The target is an HPt domain-containing protein from Bdellovibrionota: MLILIFTRSTPISSLKNIPEELLPLIPGYLENRSKELLELRSLVSSNDLEGIKKIGHKLAGNAGSYGLPELGAIGAKLEESVIMDNINSLLNEYESLLKNYQEDISKL

The starting binder is a 115-residue nanobody: QVQLQESGGGLVQAGGSLRLSCAASGSNSGKSIWTWYRQAPGKQREWVATMFNEVNERYASSVEGRFTLSRDNAKNTVYLQMNSLKPEDTAVYYCNLYKELTRYWGQGTQVTVSS

This is the structural model for those sequences.
């Protein structure tokens, strides 16, 4: 039997995997991700699944090295998604994560 | 939107000190992260120091112990106190403000350290 536990840690836990030396780089990384979110919403409007998959692949590949595995998981889901309603839900989650990371890093 | 103005740069002898200022105009009542970068001629821009908040500051290893961040909330201004300056610190220094997932940049102020 597989037991799946969905828990959201405290706000500081969202930063727990960020290497100390990378903390000063996180603002720029998040700014670039917010620009990519706008690009993703445009790709949804134009029904461009291949464009969405490419951005999802890049996000899945780079977010872990910045210590942001939840963002990488969204990238992987975007890479696999073919239904626009599901993609829109993922983009809303993406936006919420970015805002949470912004809030948490300003409170470090 | 927010506009940033750096000041306090200039020419100084090695071992000397300068204090850079970065003043924000416009509303800055929310939480903001302040960063100094510098760029020497022919080199890529490099990170110098970040103030995440008044109790959490980070410095590049090349400046730690010599440079100190501080702020004056009433003036919407962050300062970079630069002591024991070396010729290697010669660069244009840029202030950056990160707020609401957006980075705002100043125009830069020149610091020149002569030996």
């Amino acid at each position: 039997m597989l037991i799946l536990i969905f828990t959201r840690s405290t706000p500081i836990s969202s930063l727990k995997n960020i290497p100390e030396e990378l903390l000063p780089l996180i603002p720029g990384y998040l700014e670039n991700r917010s620009k990519e979110l706008l690009e993703l919403r445009s790709l949804v409007s134009s029904n461009d699944l291949e464009g969405i998959k490419k951005i999802g692949h890049k996000l899945a590949g780079n977010a872990g090295s910045y210590g942001l595995p939840e963002l990488g998981a969204i990238g992987a889901k975007l890479e696999e998604s073919v239904i626009m309603d599901n993609i829109n839900s993922l983009l809303n989650e993406y936006e919420s994560l970015l805002k949470n990371y912004q809030e948490d890093i300003s409170k470090l | 939107q927010v506009q940033l103005q750096e000041s306090g740069g200039g020419l100084v002898q090695a071992g000397g000190s300068l204090r850079l200022s970065c003043a924000a105009s416009g509303s800055n009542s929310g939480k903001s992260i302040w960063t100094w970068y510098r760029q020497a001629p022919g080199k890529q821009r490099e990170w110098v120091a970040t103030m995440f908040n008044e109790v959490n500051e980070r410095y590049a290893s090349s400046v730690e112990g010599r440079f100190t961040l501080s702020r004056d909330n009433a003036k919407n201004t962050v300062y970079l106190q630069m002591n024991s300056l070396k010729p290697e610190d010669t660069a244009v220094y840029y202030c950056n403000l990160y707020k609401e997932l957006t980075r705002y940049w100043g125009q830069g102020t020149q610091v020149t350290v002569s030996s």

The site spans two helical stretches of the target, Glu20 to Ser34 and Leu98 to Lys107, plus Leu108 at the end of the chain. The binder's Ile33 in CDR1 and Phe52 in CDR2 cover a hydrophobic patch around target Leu23, Pro27 and Ile105, while CDR3 meets target Glu31 and Gln102. Numbering runs sequentially along each chain, not by an antibody scheme. All structures and binding changes here are computational predictions, not experimental observations.

Phe52→Trp/Thr102→Val/Arg103→Met is predicted to weaken binding relative to the start. Binder Arg103 has a salt bridge to target Glu31 that methionine cannot make, and tryptophan adds bulk where Phe52 fits against target Leu23, Ile105 and Leu108. Binder Thr102 only grazes the target. The mutant cannot be placed reliably, so the cause stays open.

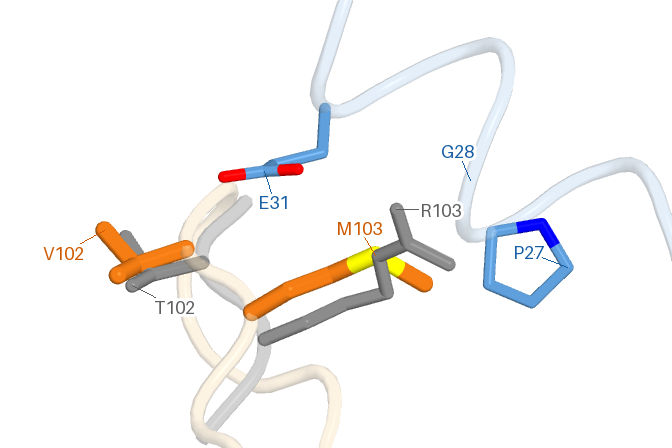
Arg103→Met and Thr102→Val near target Pro27, Gly28 and Glu31, with old side chains gray, new ones orange and target residues blue. Each close-up shows one of several predicted models, with close polar atoms joined by dashes; the text goes by what most predictions agree on, which may be fewer bonds.

Thr50→Gln/Asn56→Val also ranks worse than the start. In CDR2, Asn56 lies against target Leu108 and hydrogen-bonds to its backbone, while Thr50 just brushes target Pro24. Valine has no side-chain group for that bond and glutamine may crowd the proline, but without a dependable structure both are conjectures.

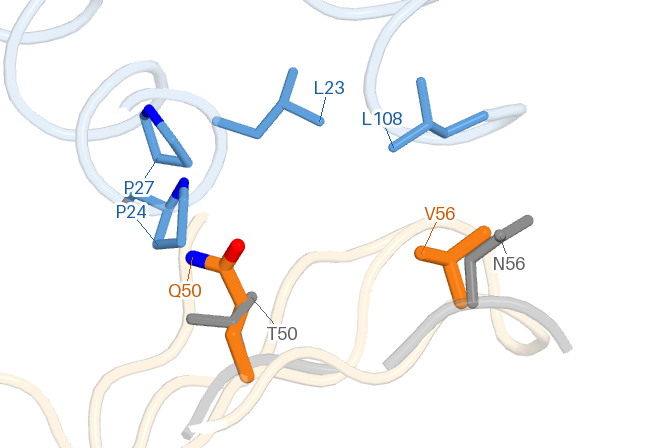
Thr50→Gln and Asn56→Val, laid onto the earlier design's pose, with target Leu23, Pro24, Pro27 and Leu108.

Arg58→Lys/Arg103→Ser is predicted to strengthen binding and becomes the running best. Lys58 in CDR2 keeps the salt bridge to target Glu20. Ser103 in CDR3 trades the salt bridge to target Glu31 for a hydrogen bond and retains the backbone bond, while binder Leu101 gains contact with target Leu30. A smaller residue may let CDR3 settle closer, though neither mutation is tested alone. Both carry forward.

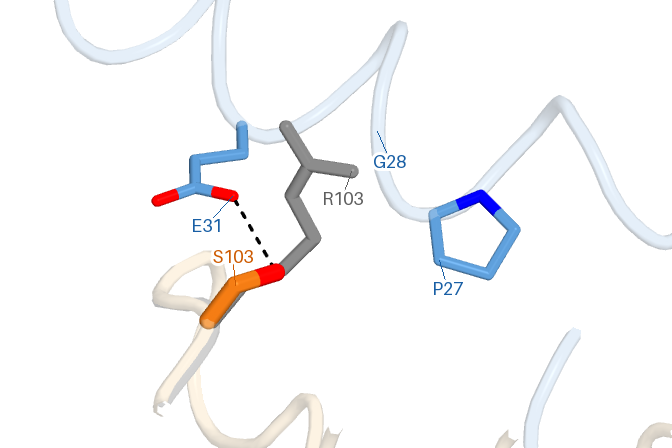
Arg103→Ser beside target Pro27, Gly28 and Glu31.

Asn53→Gly/Lys99→Gln is expected to be a much weaker binder than the running best. Glycine removes the CDR2 side chain that bonds to the backbone of target Ser106. Lys99 in CDR3 has no steady target contact, so any role it plays is probably indirect. No trustworthy complex emerges to separate the two effects.

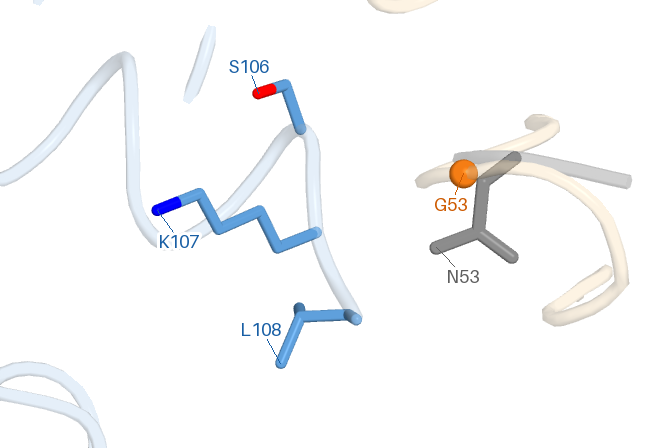
Asn53→Gly with target Ser106, Lys107 and Leu108.

Lys31→Ile/Glu100→Tyr ranks far worse. Lys31 in CDR1 only skims target Ser106, as Glu100 in CDR3 does target Gln102. Both charged side chains give way to more hydrophobic ones, and the mutant's placement is uncertain. Such light contacts do not explain so large a drop.

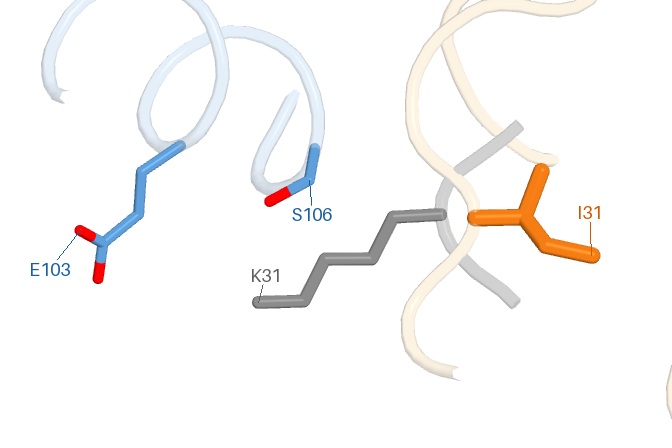
Lys31→Ile near target Glu103 and Ser106.

With Tyr98→Lys/Glu100→Asp, binding is predicted to weaken sharply. The ring of Tyr98 in CDR3 rests against target Pro27 and Gln102, and a flexible, charged lysine is probably a poor substitute for that flat surface. Shortening binder Glu100 may contribute too, and the new contacts cannot be modelled with confidence.

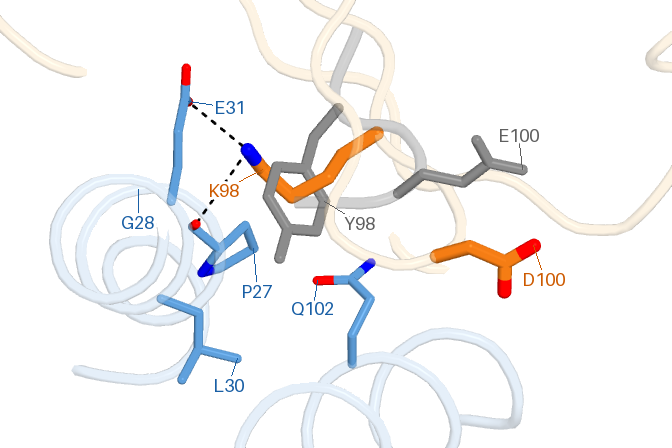
Tyr98→Lys and Glu100→Asp facing target Pro27, Leu30, Glu31 and Gln102.

Ile33→Val/Phe52→Ser/Lys58→Glu ranks far below the running best. Valine and serine shrink the binder's cover over the hydrophobic patch, and glutamate puts a negative charge where lysine pairs with target Glu20. Any of these could account for the result, and the model finds no convincing arrangement for the mutant.

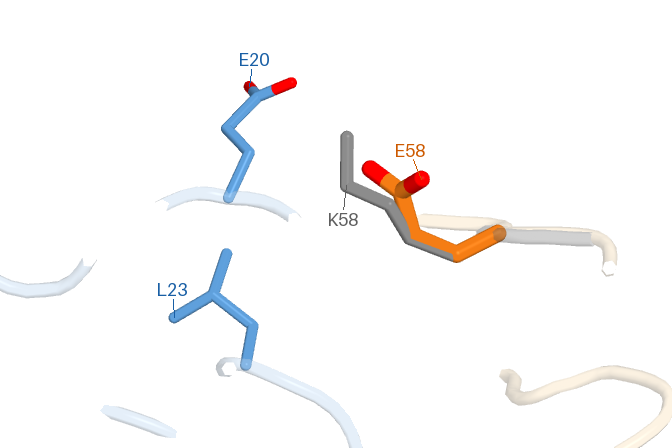
Lys58→Glu, laid onto the earlier design's pose, near target Glu20 and Leu23.

Asn53→Gly/Glu54→Gly/Tyr98→Phe is expected to be a much stronger binder, and all three mutations join the running best. Previously, binder Asn53 bonds to the backbone of target Ser106 and binder Glu54 has no steady contact. Now CDR2 pairs with the target backbone to backbone: Gly53 with target Ser106, and Gly54 and Val55 with target Leu108. Glycine's conformational freedom plausibly allows this fit.

Binder Phe98 keeps the ring contacts with target Pro27 and Gln102, binder Lys31 gains target Lys107, and binder Phe52 loses target Pro24. Asn53→Gly also appears in the poorly ranked mutant with Lys99→Gln, so the accompanying mutations evidently matter.

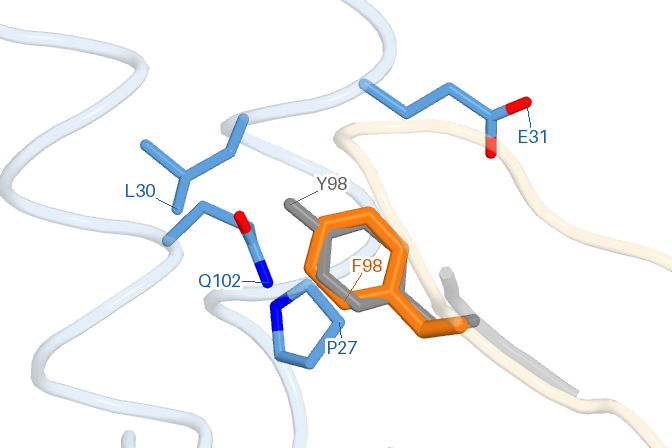
Tyr98→Phe among target Pro27, Leu30, Glu31 and Gln102.

Ser32→Ala/Gly54→Glu is predicted to weaken binding greatly against this new running best. Binder position 32 has no steady contact before or after. With glutamate back at 54, both that residue and binder Val55 lose their backbone bonds to target Leu108, which points to Gly54 as the likelier cause. A new salt bridge from binder Lys31 to target Glu103 and a restored bond from binder Asn56 to target Leu108 do not compensate.

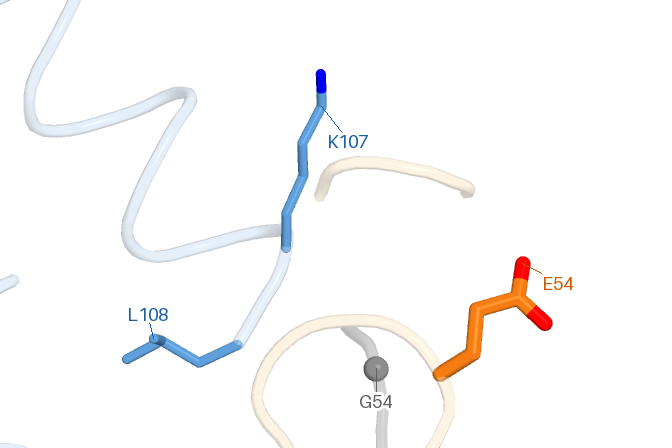
Gly54→Glu beside target Lys107 and Leu108.

Phe98→Ile/Ser103→Asn ranks much worse. Branched isoleucine replaces the ring lying on target Pro27 and Gln102, and asparagine lengthens the side chain that bonds to target Glu31. Either could disturb the seating of CDR3, but there is no reliable structure to check.

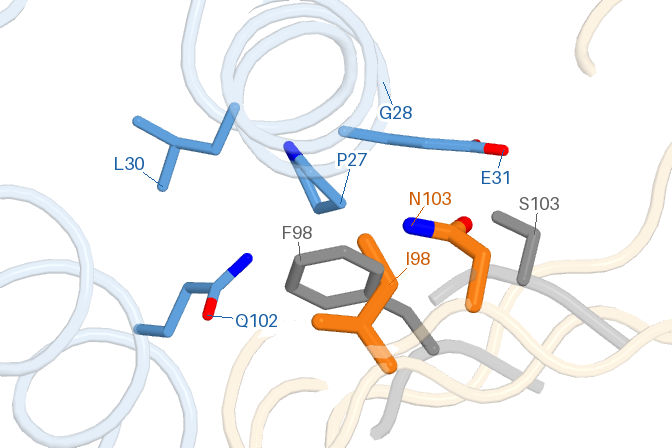
Phe98→Ile and Ser103→Asn with target Pro27, Leu30, Glu31 and Gln102.

For Leu101→Asp/Ser103→Phe, the prediction is far weaker binding. Binder Leu101 nestles among target Leu30, Ser34, Leu98 and Gln102, where burying a charge would probably be costly. Phenylalanine also lacks the hydroxyl that serine offers target Glu31. Where the mutant would sit is unclear.

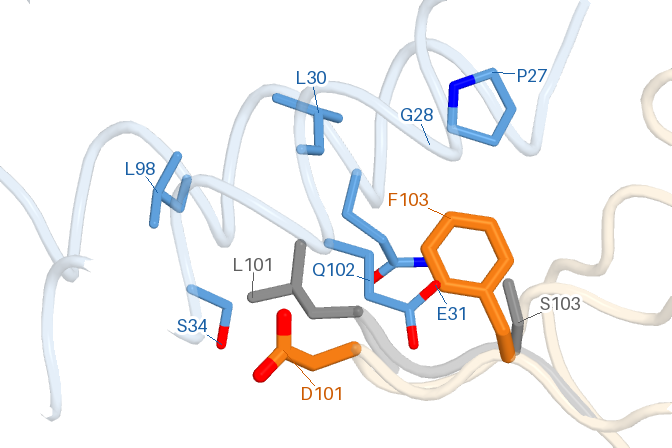
Leu101→Asp and Ser103→Phe, laid onto the earlier design's pose, with target Leu30, Glu31, Ser34, Leu98 and Gln102.

Thr50→Trp/Phe52→Met/Gly53→Leu is expected to bind much more weakly. It takes the aromatic ring off target Leu23, Ile105 and Leu108 and adds bulk on either side, including at the glycine paired with target Ser106. CDR2 may no longer fit, although the modelled complex is too uncertain to show this.

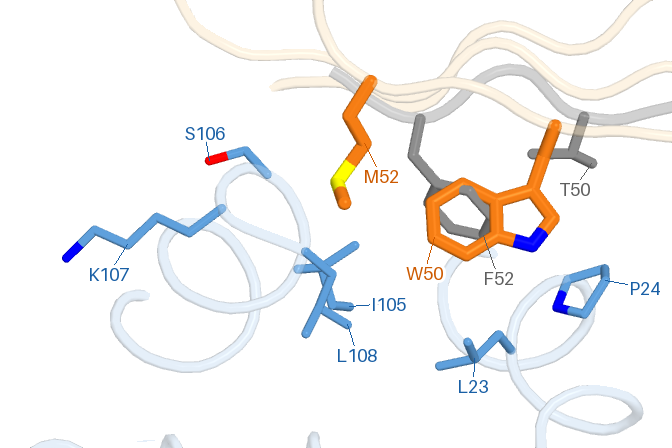
Phe52→Met and Thr50→Trp near target Leu23, Pro24, Ile105 and Leu108.

Gly54→Tyr/Glu100→Asn ranks far worse. Binder Tyr54 finds no steady partner, and the backbone bonds from positions 54 and 55 to target Leu108 disappear, as they do with glutamate. In CDR3, Asn100 and Leu101 gain backbone bonds to target Gln102, while Leu101 loses target Leu30. The losses appear to outweigh the new bonds.

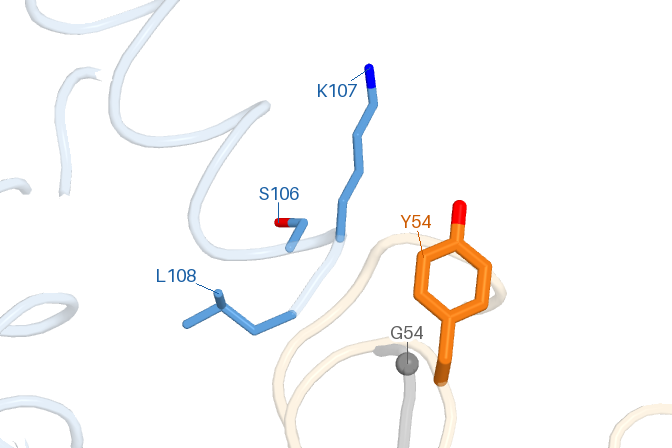
Gly54→Tyr alongside target Ser106, Lys107 and Leu108.

Ile33→Val/Phe52→Gln/Glu100→Ala is predicted to weaken binding substantially. Binder Ile33 and Phe52 both lean on target Ile105, whereas binder Glu100 hardly reaches the target. Trimming one hydrophobic side chain and making the other polar again leaves no well-defined complex, suggesting that this patch needs its nonpolar cover.

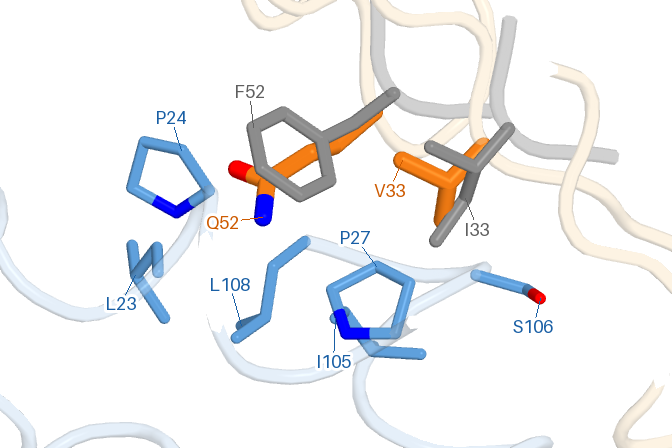
Phe52→Gln and Ile33→Val with target Leu23, Pro27, Ile105, Ser106 and Leu108.

Gly54→Pro/Ser103→Thr is expected to be a far weaker binder. Binder Thr103 preserves serine's hydrogen bonds to target Glu31 and adds packing there. Proline has a constrained backbone with no amide hydrogen, and CDR2 loses its backbone pairing with both target Ser106 and Leu108. That makes position 54 the more probable cause.

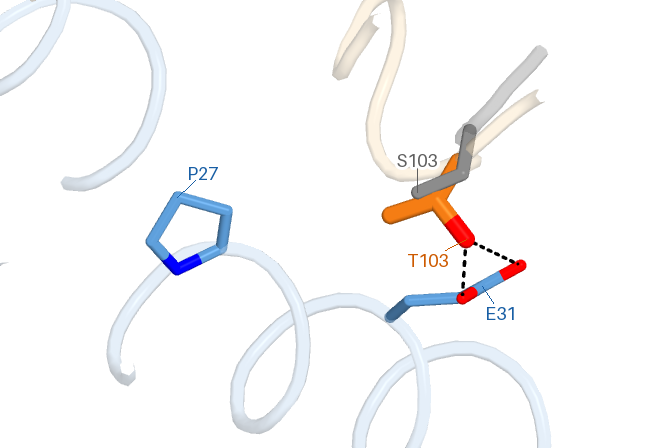
Ser103→Thr next to target Pro27 and Glu31.

Gly53→Ala/Lys58→Arg/Phe98→Gln ranks much worse. Arginine at 58 pairs with target Glu20 in the starting design, so suspicion falls more on restricting the backbone at 53 or removing the ring from target Pro27 and Gln102. With no secure placement of the mutant, these cannot be told apart.

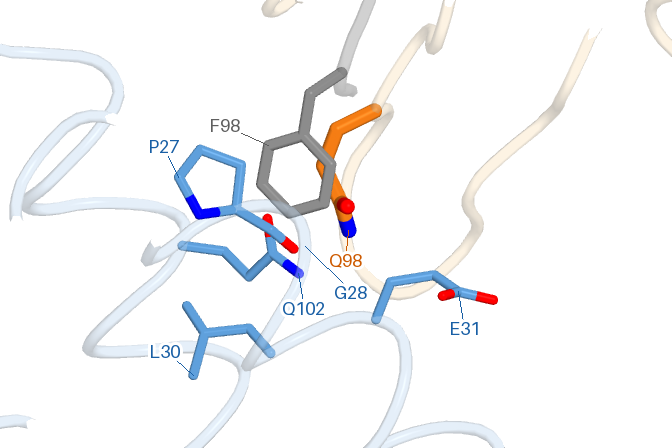
Phe98→Gln facing target Pro27, Leu30, Glu31 and Gln102.

Gly54→Ile/Leu101→Phe brings a large predicted weakening of binding. Binder Phe101 keeps leucine's neighbours, reaches target Lys99 and adds a backbone bond to target Gln102. Yet binder Ile54 makes no steady contact, and the backbone pairing with target Leu108 is lost again. That loss could mask any benefit from the larger ring.

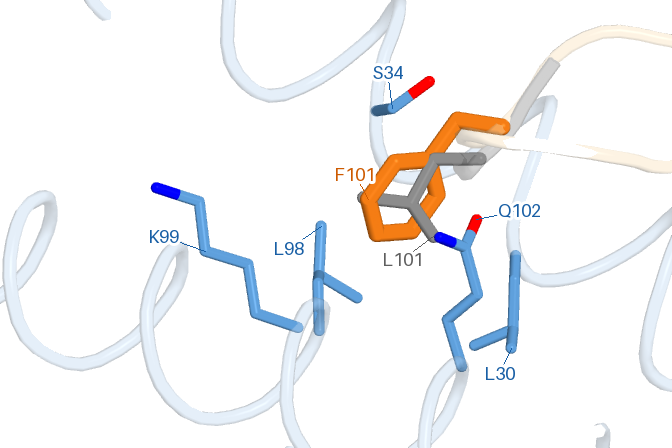
Leu101→Phe among target Leu30, Ser34, Leu98, Lys99 and Gln102.

Glu100→Leu/Ser103→Gly ranks about the same, and the running best is kept. Leucine, like glutamate, only brushes target Gln102. Glycine gives up the side-chain bond to target Glu31 but keeps the backbone one, while binder Lys58 and Phe98 gain packing against target Glu20 and Leu30, respectively. The serine hydroxyl seems dispensable, at least in this combination.

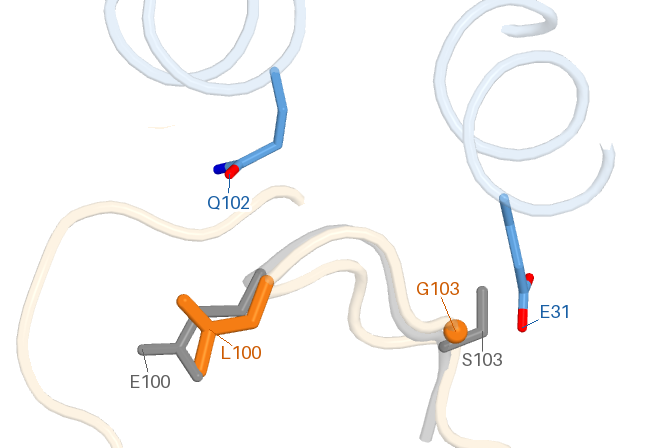
Ser103→Gly and Glu100→Leu near target Glu31 and Gln102.

The best design overall carries Asn53→Gly/Glu54→Gly/Arg58→Lys/Tyr98→Phe/Arg103→Ser, ranks far better than the start and has a confidently predicted interface: QVQLQESGGGLVQAGGSLRLSCAASGSNSGKSIWTWYRQAPGKQREWVATMFGGVNEKYASSVEGRFTLSRDNAKNTVYLQMNSLKPEDTAVYYCNLFKELTSYWGQGTQVTVSS

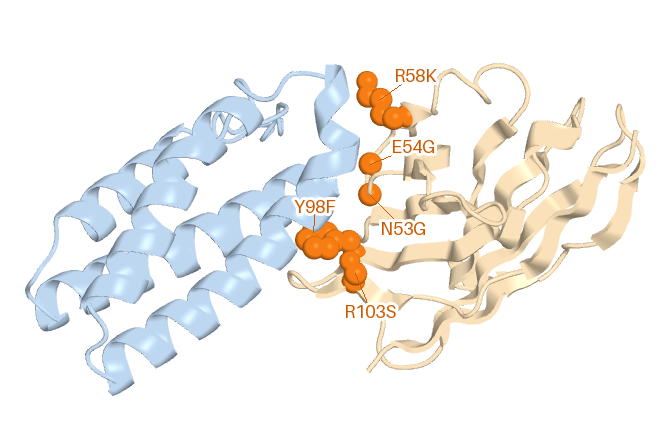
The whole final complex, with the target pale blue, the binder pale orange and side chains that differ from the start as orange spheres.

The predictions favor a binder whose CDR2 backbone pairs with target Ser106 and Leu108, with glycines at 53 and 54. The evidence is best for Gly54: glutamate, tyrosine, proline and isoleucine all lose the backbone pairing with target Leu108 and rank far worse, although each comes with a second mutation. Extra contacts elsewhere do not rescue those mutants.

They also favor keeping the binder's hydrophobic contacts: Ile33 and Phe52 around target Ile105, framework Trp47 on target Pro24, an aromatic ring at 98 against target Pro27 and Gln102, and Leu101 between target Leu30 and Leu98. Among the polar contacts, the preferred pattern is a positive residue at binder position 58 for target Glu20 and a small one at 103 whose backbone can bond to target Glu31. Binder position 100 makes little contact and appears to tolerate leucine.

The changes to avoid, as far as these combined mutations allow a verdict, are any replacement of Gly54, added bulk at binder positions 50 and 53, loss of the ring at 52 or 98, and a negative charge at 58 or 101.